The target was a GFA family protein from an unclassified Mesorhizobium, and the sequence used may be just one domain of it. Its site consisted of strands and neighboring loops, where hydrophobic side chains lay among polar and acidic ones.

Target sequence: MLHKGSCHCGKVAFEFVAEVTDALRCNCSICARKGALLCAIPHESLTLHAWGDDLGTYSFGNRAIAHRFCRTCGIHPFAEDVREDGERNAYINLNCVSDLDRSTLSILDFDGRSA

Starting binder, a 94-residue minibinder: SKLLKNLWKRISKLVKKTNIDILHIYGLFQDVLRAGKKYKKNGTKADKKAFEKHKKKLLKALFKSLRKSGKVSEKKLEKEEKIIPKEFLKVVMQ

Modelled complex:
């Protein structure tokens, strides 16, 4: 199914084809601040409509993930695997997707607070 | 499903003992599930090999970091290395 989304100001827009049946809800320090509900899709299923100057990047830990944000409005619409070899994923912030019924999703929780 | 949530919880507890960004493991976790669903649907030898390959890739990434951390005994890692692939099979075949 084709899905569409964007940051708040619209400068980072995207489309992807996926069946969205489950999502990750993380309350670790970065995810709690983002409020994100994330799904992993094959990166080749993602079409990005953004200029390079509109995107910022944040990485931490093992730096395997690039967390991408809009430099204008600050929204984090997606993250992606840094490595481009082999199978690569993108991680979509479903709160940026306008046509998804999130009440039907199976939620996987990650509790980063209680380590 | 309950089996899926339990498997994720088991893996995520291990990730907390590493410096891995949880999205890296979440992506590998989803790779295993996608390969497993294809194996369930089609049953080919190639799909079985891909399912096994993705399970090994997830375990390699996670256990390399766990061993580097020193926070989990080798006995625990050997146990988890046997349990996690079996739980993926249960989740996929349910």

Binder helix 1 lay along target Leu108 and Phe110, helix 2 crossed target Leu24, Ala40, Ile65 and Tyr91, and helix 3 approached target Glu87. All structures and effects of substitutions were computed predictions, and none was measured. Each step altered the best binder so far, called the reference, and was compared with it.

## Step 1

Predicted binding to the target after p.His24Ile: improved, tentatively. Binder His24, in helix 2, had hydrogen bonded to target Asn62 and rested against target Ala64 and Ile65. Isoleucine kept only the packing, and the preceding binder loop also let go of Asn62, while helix 1 gained contacts with target Asp22, Ser106 and Phe110. A nonpolar side chain probably suited the Ala64 and Ile65 patch better. This variant became the reference.

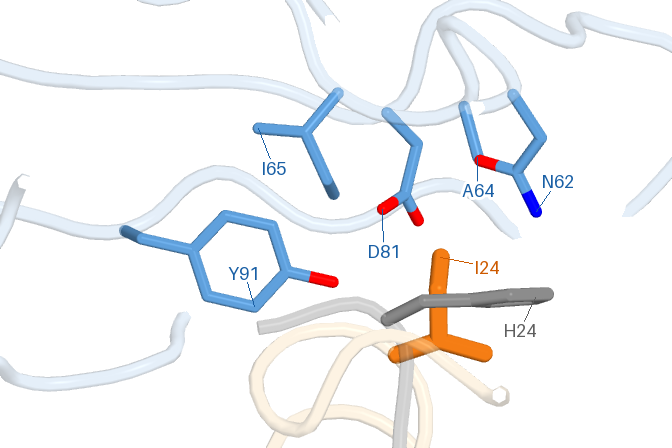
The p.His24Ile substitution near target Asn62, Ala64 and Ile65, with the old side chain gray, the new one orange and target residues blue. Only one of the repeated predictions is pictured each time, with dashes for its possible hydrogen bonds; only those that persist from model to model count as bonds in the text.

## Step 2

The p.Leu23Lys variant was assessed next, and its predicted binding was on par with that of the reference. Like leucine, the binder's lysine packed against target Ile65 and Tyr91 and kept a backbone hydrogen bond to Tyr91; it also reached target Leu38. Its long hydrocarbon stem apparently stood in for leucine. The reference was kept.

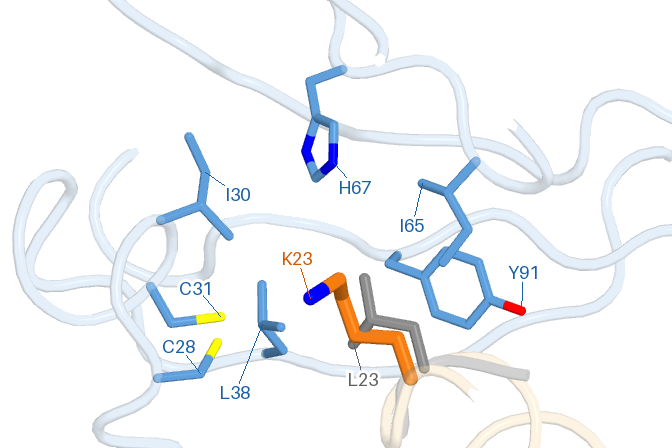
The p.Leu23Lys substitution with target Leu38, Ile65 and Tyr91.

## Step 3

By prediction, p.Ser12Phe likely disfavored complex formation. Both the old and new binder residues touched target Phe110, but with phenylalanine, helix 1 lost contacts from Lys5, Val15 and Lys16. The ring may have been too bulky to let the helix lie close, and it was not retained.

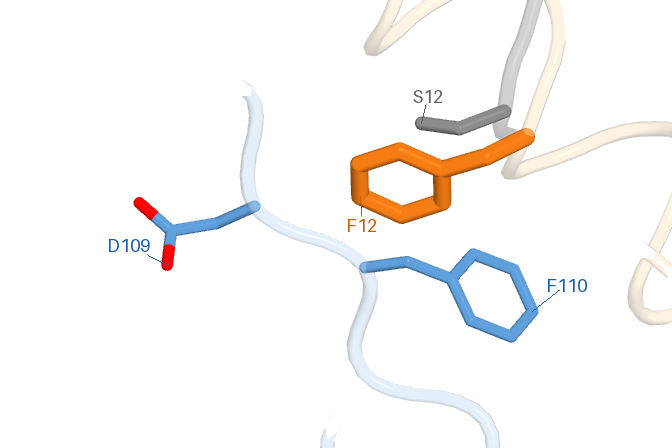
The p.Ser12Phe substitution beside target Asp109 and Phe110.

## Step 4

Once p.Trp8Tyr was in the sequence, predicted affinity was lower. Binder Trp8, in helix 1, had covered target Leu24 and Leu108 and hydrogen bonded to the backbone of target Asp109. Tyrosine kept the packing and added target Phe110, but lost the bond. Tryptophan stayed, its indole seemingly better shaped to provide a hydrophobic face and a hydrogen bond donor together.

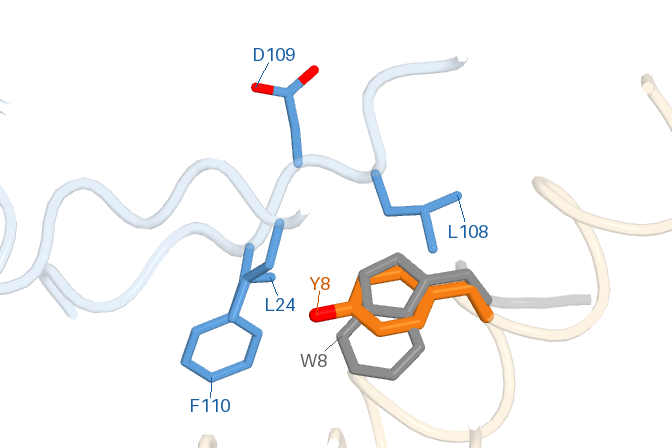
The p.Trp8Tyr substitution among target Leu24, Leu108, Asp109 and Phe110.

## Step 5

Predicted binding after p.Lys16Phe, p.Ile24Leu and p.Leu28Phe: reduced, tentatively. Binder Phe16 gave up lysine's contacts with target Phe110 and Asp111, touching target Gly112 and Ala115 instead. Binder Leu24 still met target Ala64 and Ile65, and position 28 only grazed target Asn89 either way. The helix 1 contacts gained in step 1 disappeared, but no single substitution could be blamed. None was kept.

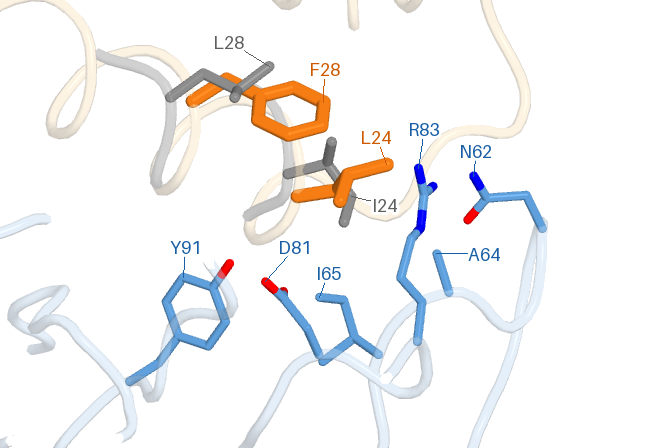
The p.Ile24Leu and p.Leu28Phe substitutions, with target Asn62, Ala64 and Ile65.

## Step 6

For the variant carrying p.Val15Gln, p.Arg34Thr and p.Lys57His, predicted binding roughly matched that of the reference. Binder Arg34 had hydrogen bonded to target Asn89 and the Ala40 backbone and packed against target Ile41 and Pro42; threonine held none of these. Binder His57 lost lysine's salt bridge to target Glu87, while Gln15 still touched target Phe110. The lost contacts may have mattered little, or been offset by a new hydrogen bond from binder Lys37 to target Thr21. The reference stood.

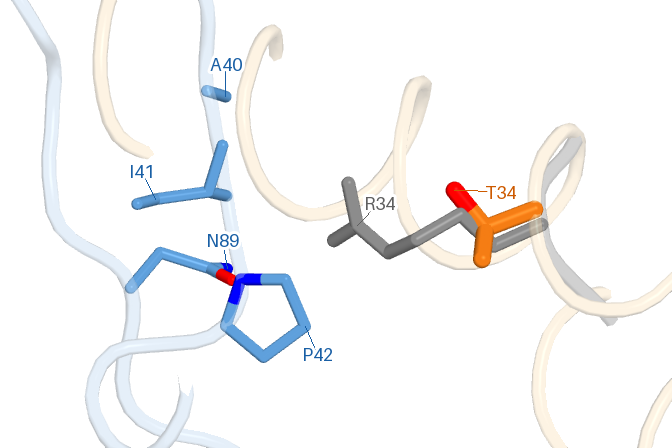
The p.Arg34Thr substitution with target Ala40, Ile41, Pro42 and Asn89.

## Step 7

Together, p.Ile22Leu, p.Gly27Asn and p.Arg34Tyr likely disfavored complex formation, by a large predicted margin. Binder Leu22 added target Leu24 and Cys26 to its Phe110 contact, and binder Tyr34 traded arginine's partners for target Glu19. Binder Gly27 had bonded to target Asn89 through its backbone; asparagine instead pressed against target Ala40 and Asn89. Crowding where helix 2 passed close to the target was a plausible but unisolated cause. All were discarded.

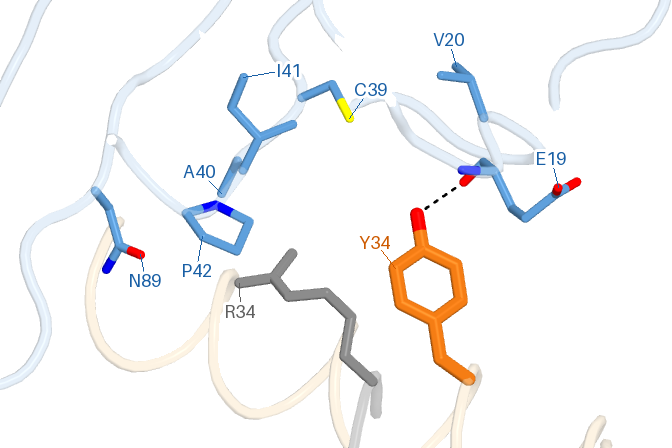
The p.Arg34Tyr substitution with target Glu19, Ala40, Pro42 and Asn89.

## Step 8

With p.Lys16Ala, p.Gln30Lys and p.Lys64Arg in the sequence, predicted affinity was essentially unchanged. Binder Ala16 hardly reached target Phe110, Asp111 and Ala115. Binder Lys30 turned glutamine's hydrogen bond with target Asp22 into a salt bridge, and binder position 64 stayed off the interface. A gain at 30 may have balanced a loss at 16, or both may have been minor. The reference remained.

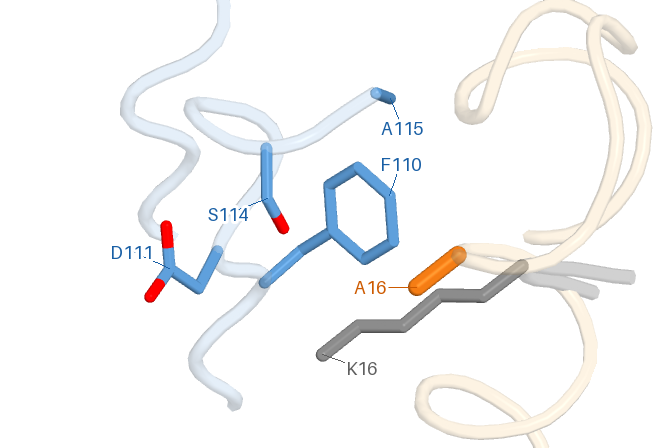
The p.Lys16Ala substitution facing target Phe110, Asp111, Ser114 and Ala115.

## Step 9

Predicted binding after p.Ser1Asn, p.Ser12Thr and p.Lys37Ala: unchanged, tentatively. Binder Thr12 packed against target Phe110 as serine had, consistent with room there for a small side chain. Binder Asn1 lost a backbone hydrogen bond to target Ser106, and Ala37 lost a faint contact with target Thr21. Both contacts appeared peripheral, and nothing was carried forward.

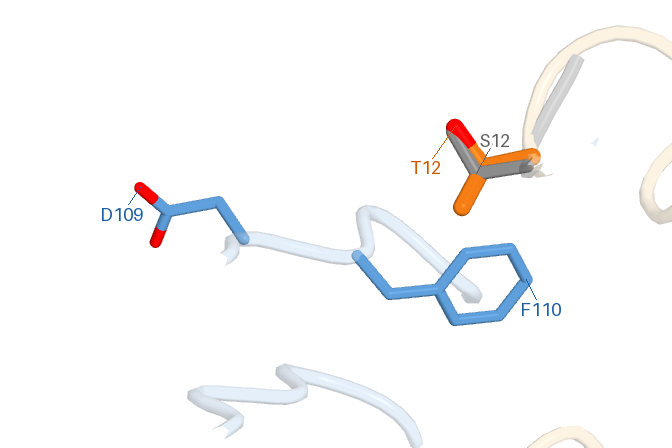
The p.Ser12Thr substitution next to target Asp109 and Phe110.

## Step 10

Here p.Lys37Thr was assessed alone, and its predicted binding was level with that of the reference. Binder Lys37, in helix 2, had only brushed target Thr21, and threonine made no lasting contact. There was probably little to lose at this edge of the site. The reference was kept.

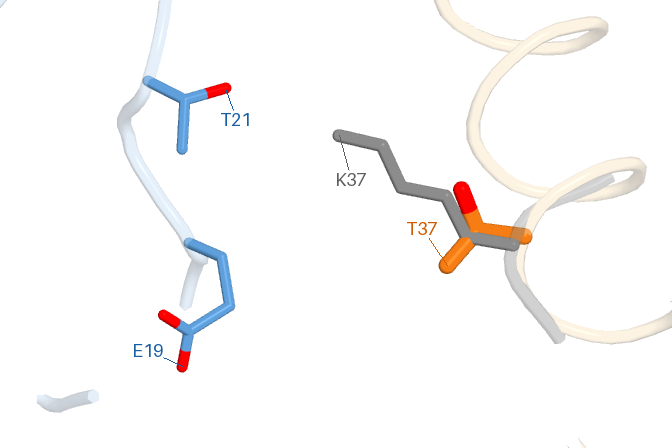
The p.Lys37Thr substitution near target Glu19 and Thr21.

## Step 11

The combination of p.Lys16Glu, p.Tyr26Met and p.Gln30Met likely disfavored complex formation, with a large predicted loss. Binder Tyr26 had packed against target Leu24, Cys39 and Ala40 and hydrogen bonded to the target Leu38 backbone; methionine reached only Leu24. Binder Met30 lost target Asp22 and Ala40. Binder Glu16 bonded to target Ser114 but gave up lysine's packing. Stripping contacts from the middle of helix 2 probably hurt, though the effects could not be separated. The set was dropped.

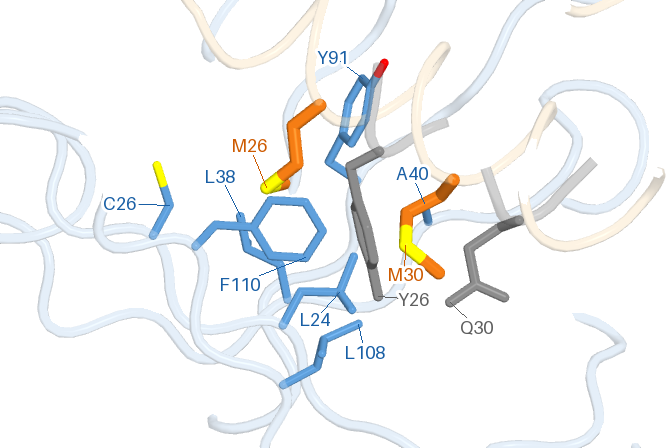
The p.Tyr26Met and p.Gln30Met substitutions with target Leu24, Leu38, Ala40 and Tyr91.

## Step 12

Once p.Arg34Met, p.Lys37Arg and p.His54Arg were in place, predicted affinity was about the same. Binder Met34 retained only target Pro42. Binder Arg37 formed a salt bridge with target Asp22, and Arg54 replaced histidine's hydrogen bond to target Glu87 with another salt bridge. These charge pairs may have compensated, although step 6 had already suggested that Arg34 was replaceable. The reference stood.

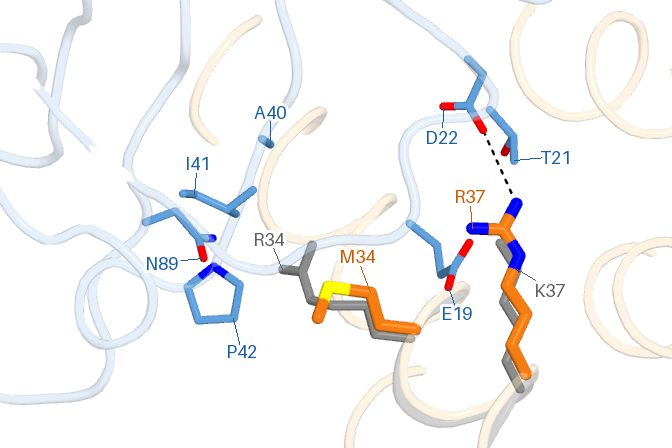
The p.Arg34Met and p.Lys37Arg substitutions with target Asp22, Pro42 and Asn89.

## Step 13

Predicted binding after p.Leu4Val, p.Lys16Arg and p.Arg34Phe: reduced, tentatively. The shorter binder Val4 kept target Leu108 but lost Asp22, binder Arg16 kept only target Phe110, and Phe34 found no stable partner. Binder Gln30 also lost its hydrogen bond to target Asp22. The decline may have reflected these losses together, and none of the substitutions was kept.

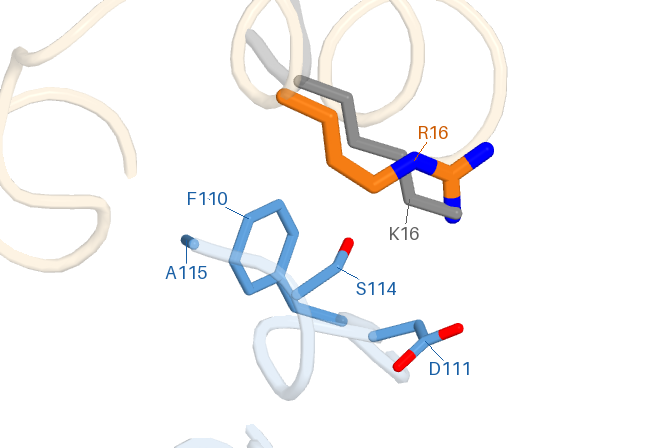
The p.Lys16Arg substitution with target Phe110, Asp111, Ser114 and Ala115.

## Step 14

The p.Asp31Asn variant had predicted binding comparable to that of the reference. Binder Asp31, in helix 2, had hydrogen bonded to target Asn89 while lying near the similarly charged target Glu87. Asparagine preserved the bond and removed the charge, so the repulsion had probably cost little. Aspartate stayed.

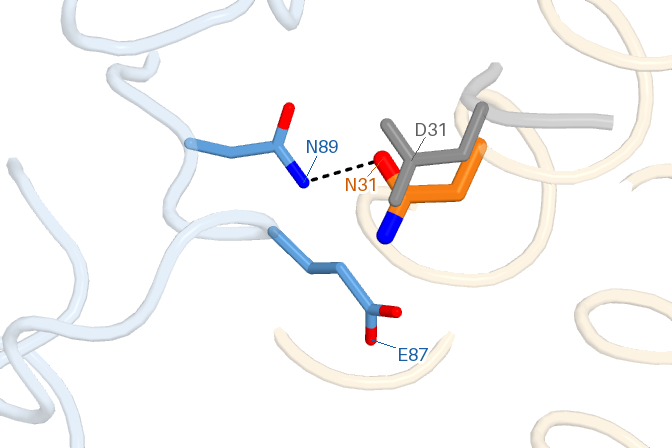
The p.Asp31Asn substitution beside target Glu87 and Asn89.

## Step 15

In the prediction, p.Ile22Leu, p.Ile24Val and p.His54Lys together likely disfavored complex formation. Binder Leu22 again reached target Leu24 and Cys26, and Lys54 formed a salt bridge with target Glu87. The smaller binder Val24 held target Ile65 but lost Ala64, and binder Lys5 and Lys16 also lost contacts. Thinner packing at 24 or a shift caused by Leu22 could have been responsible. The reference remained.

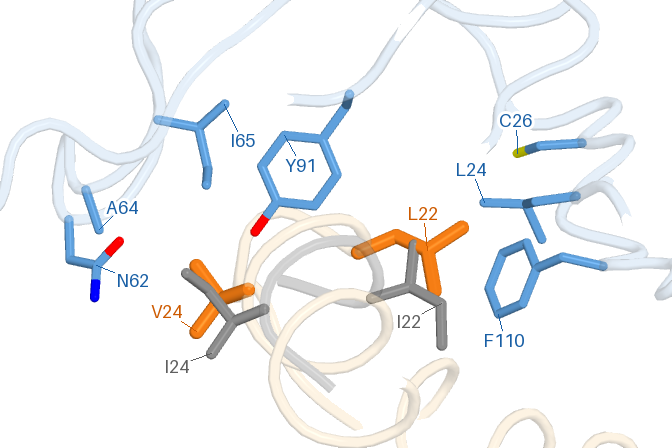
The p.Ile24Val and p.Ile22Leu substitutions with target Leu24, Cys26, Ala64, Ile65 and Phe110.

## Step 16

With p.Ile24Leu, p.Asp31Asn and p.Arg34Tyr in the sequence, predicted affinity was lower. Binder Leu24 kept isoleucine's partners, but Asn31 now scarcely touched target Asn89, Tyr34 made no lasting contact, and binder His54 lost its bond to target Glu87. Since p.Asp31Asn alone had been neutral, leucine's different branching or the aromatic ring at 34 seemed likelier causes. None was retained.

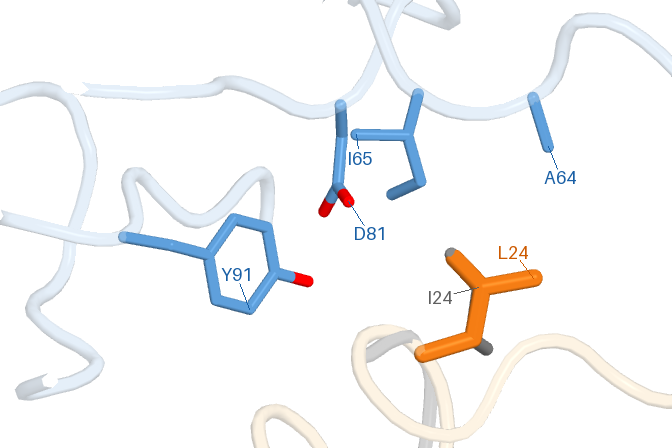
The p.Ile24Leu substitution with target Ala64, Ile65, Asp81 and Tyr91.

## Step 17

Predicted binding after p.Ile11Val, p.Gln30Lys and p.Lys53Arg: improved, tentatively. Binder Lys30 formed a salt bridge with target Asp22 while still packing against Ala40, and binder Arg53 paired with target Glu87, which lysine had not steadily reached. Position 11 stayed off the interface. Binder Tyr26 gained packing with target Tyr91 and a hydrogen bond to the Ala40 backbone. Charge complementarity was a plausible explanation, but Lys30 had brought no net gain in step 8, so credit belonged to the set. This variant became the reference.

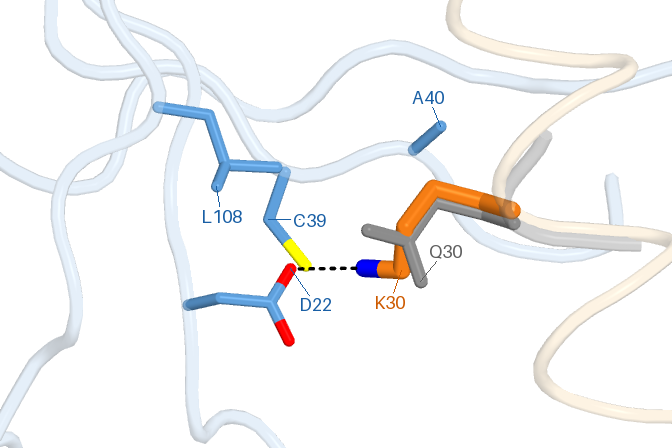
The p.Gln30Lys substitution with target Asp22, Cys39 and Ala40.

## What the predictions favored

The best design carried p.Ile11Val, p.His24Ile, p.Gln30Lys and p.Lys53Arg. It was predicted to bind better than the starting binder, with a confidently modelled interface.

Final sequence: SKLLKNLWKRVSKLVKKTNIDILIIYGLFKDVLRAGKKYKKNGTKADKKAFERHKKKLLKALFKSLRKSGKVSEKKLEKEEKIIPKEFLKVVMQ

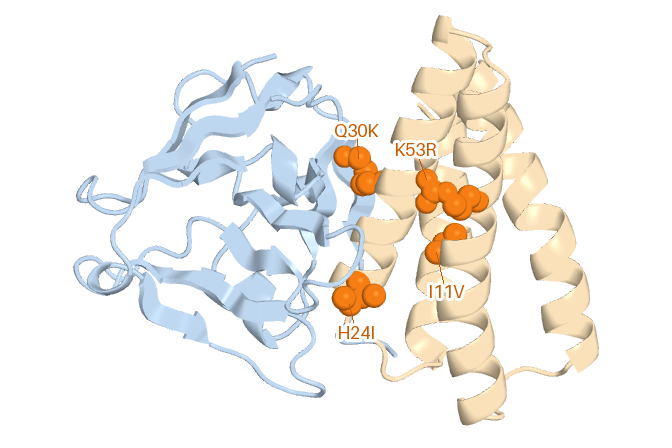
The whole final complex, with the target pale blue, the binder pale orange and side chains that differ from the start as orange spheres.

The predictions favored tryptophan at binder position 8, covering target Leu24 and Leu108 and bonding to the Asp109 backbone, and a small residue at 12 against target Phe110. In helix 2, they favored isoleucine at 24 on target Ala64 and Ile65, while position 23 accepted leucine or lysine against target Tyr91. Binder Tyr26 and Gly27 appeared worth preserving, though each was changed only alongside other residues. Positive side chains at binder positions 30 and 53, facing target Asp22 and Glu87, were favored as part of a set, and positions 31 and 37 were tolerant.

The predictions argued against phenylalanine at binder position 12 and tyrosine at 8. Less certainly, they disfavored aromatic rings at 34, leucine at 22, and leucine or valine at 24, all of which appeared only in combinations with weaker predicted binding.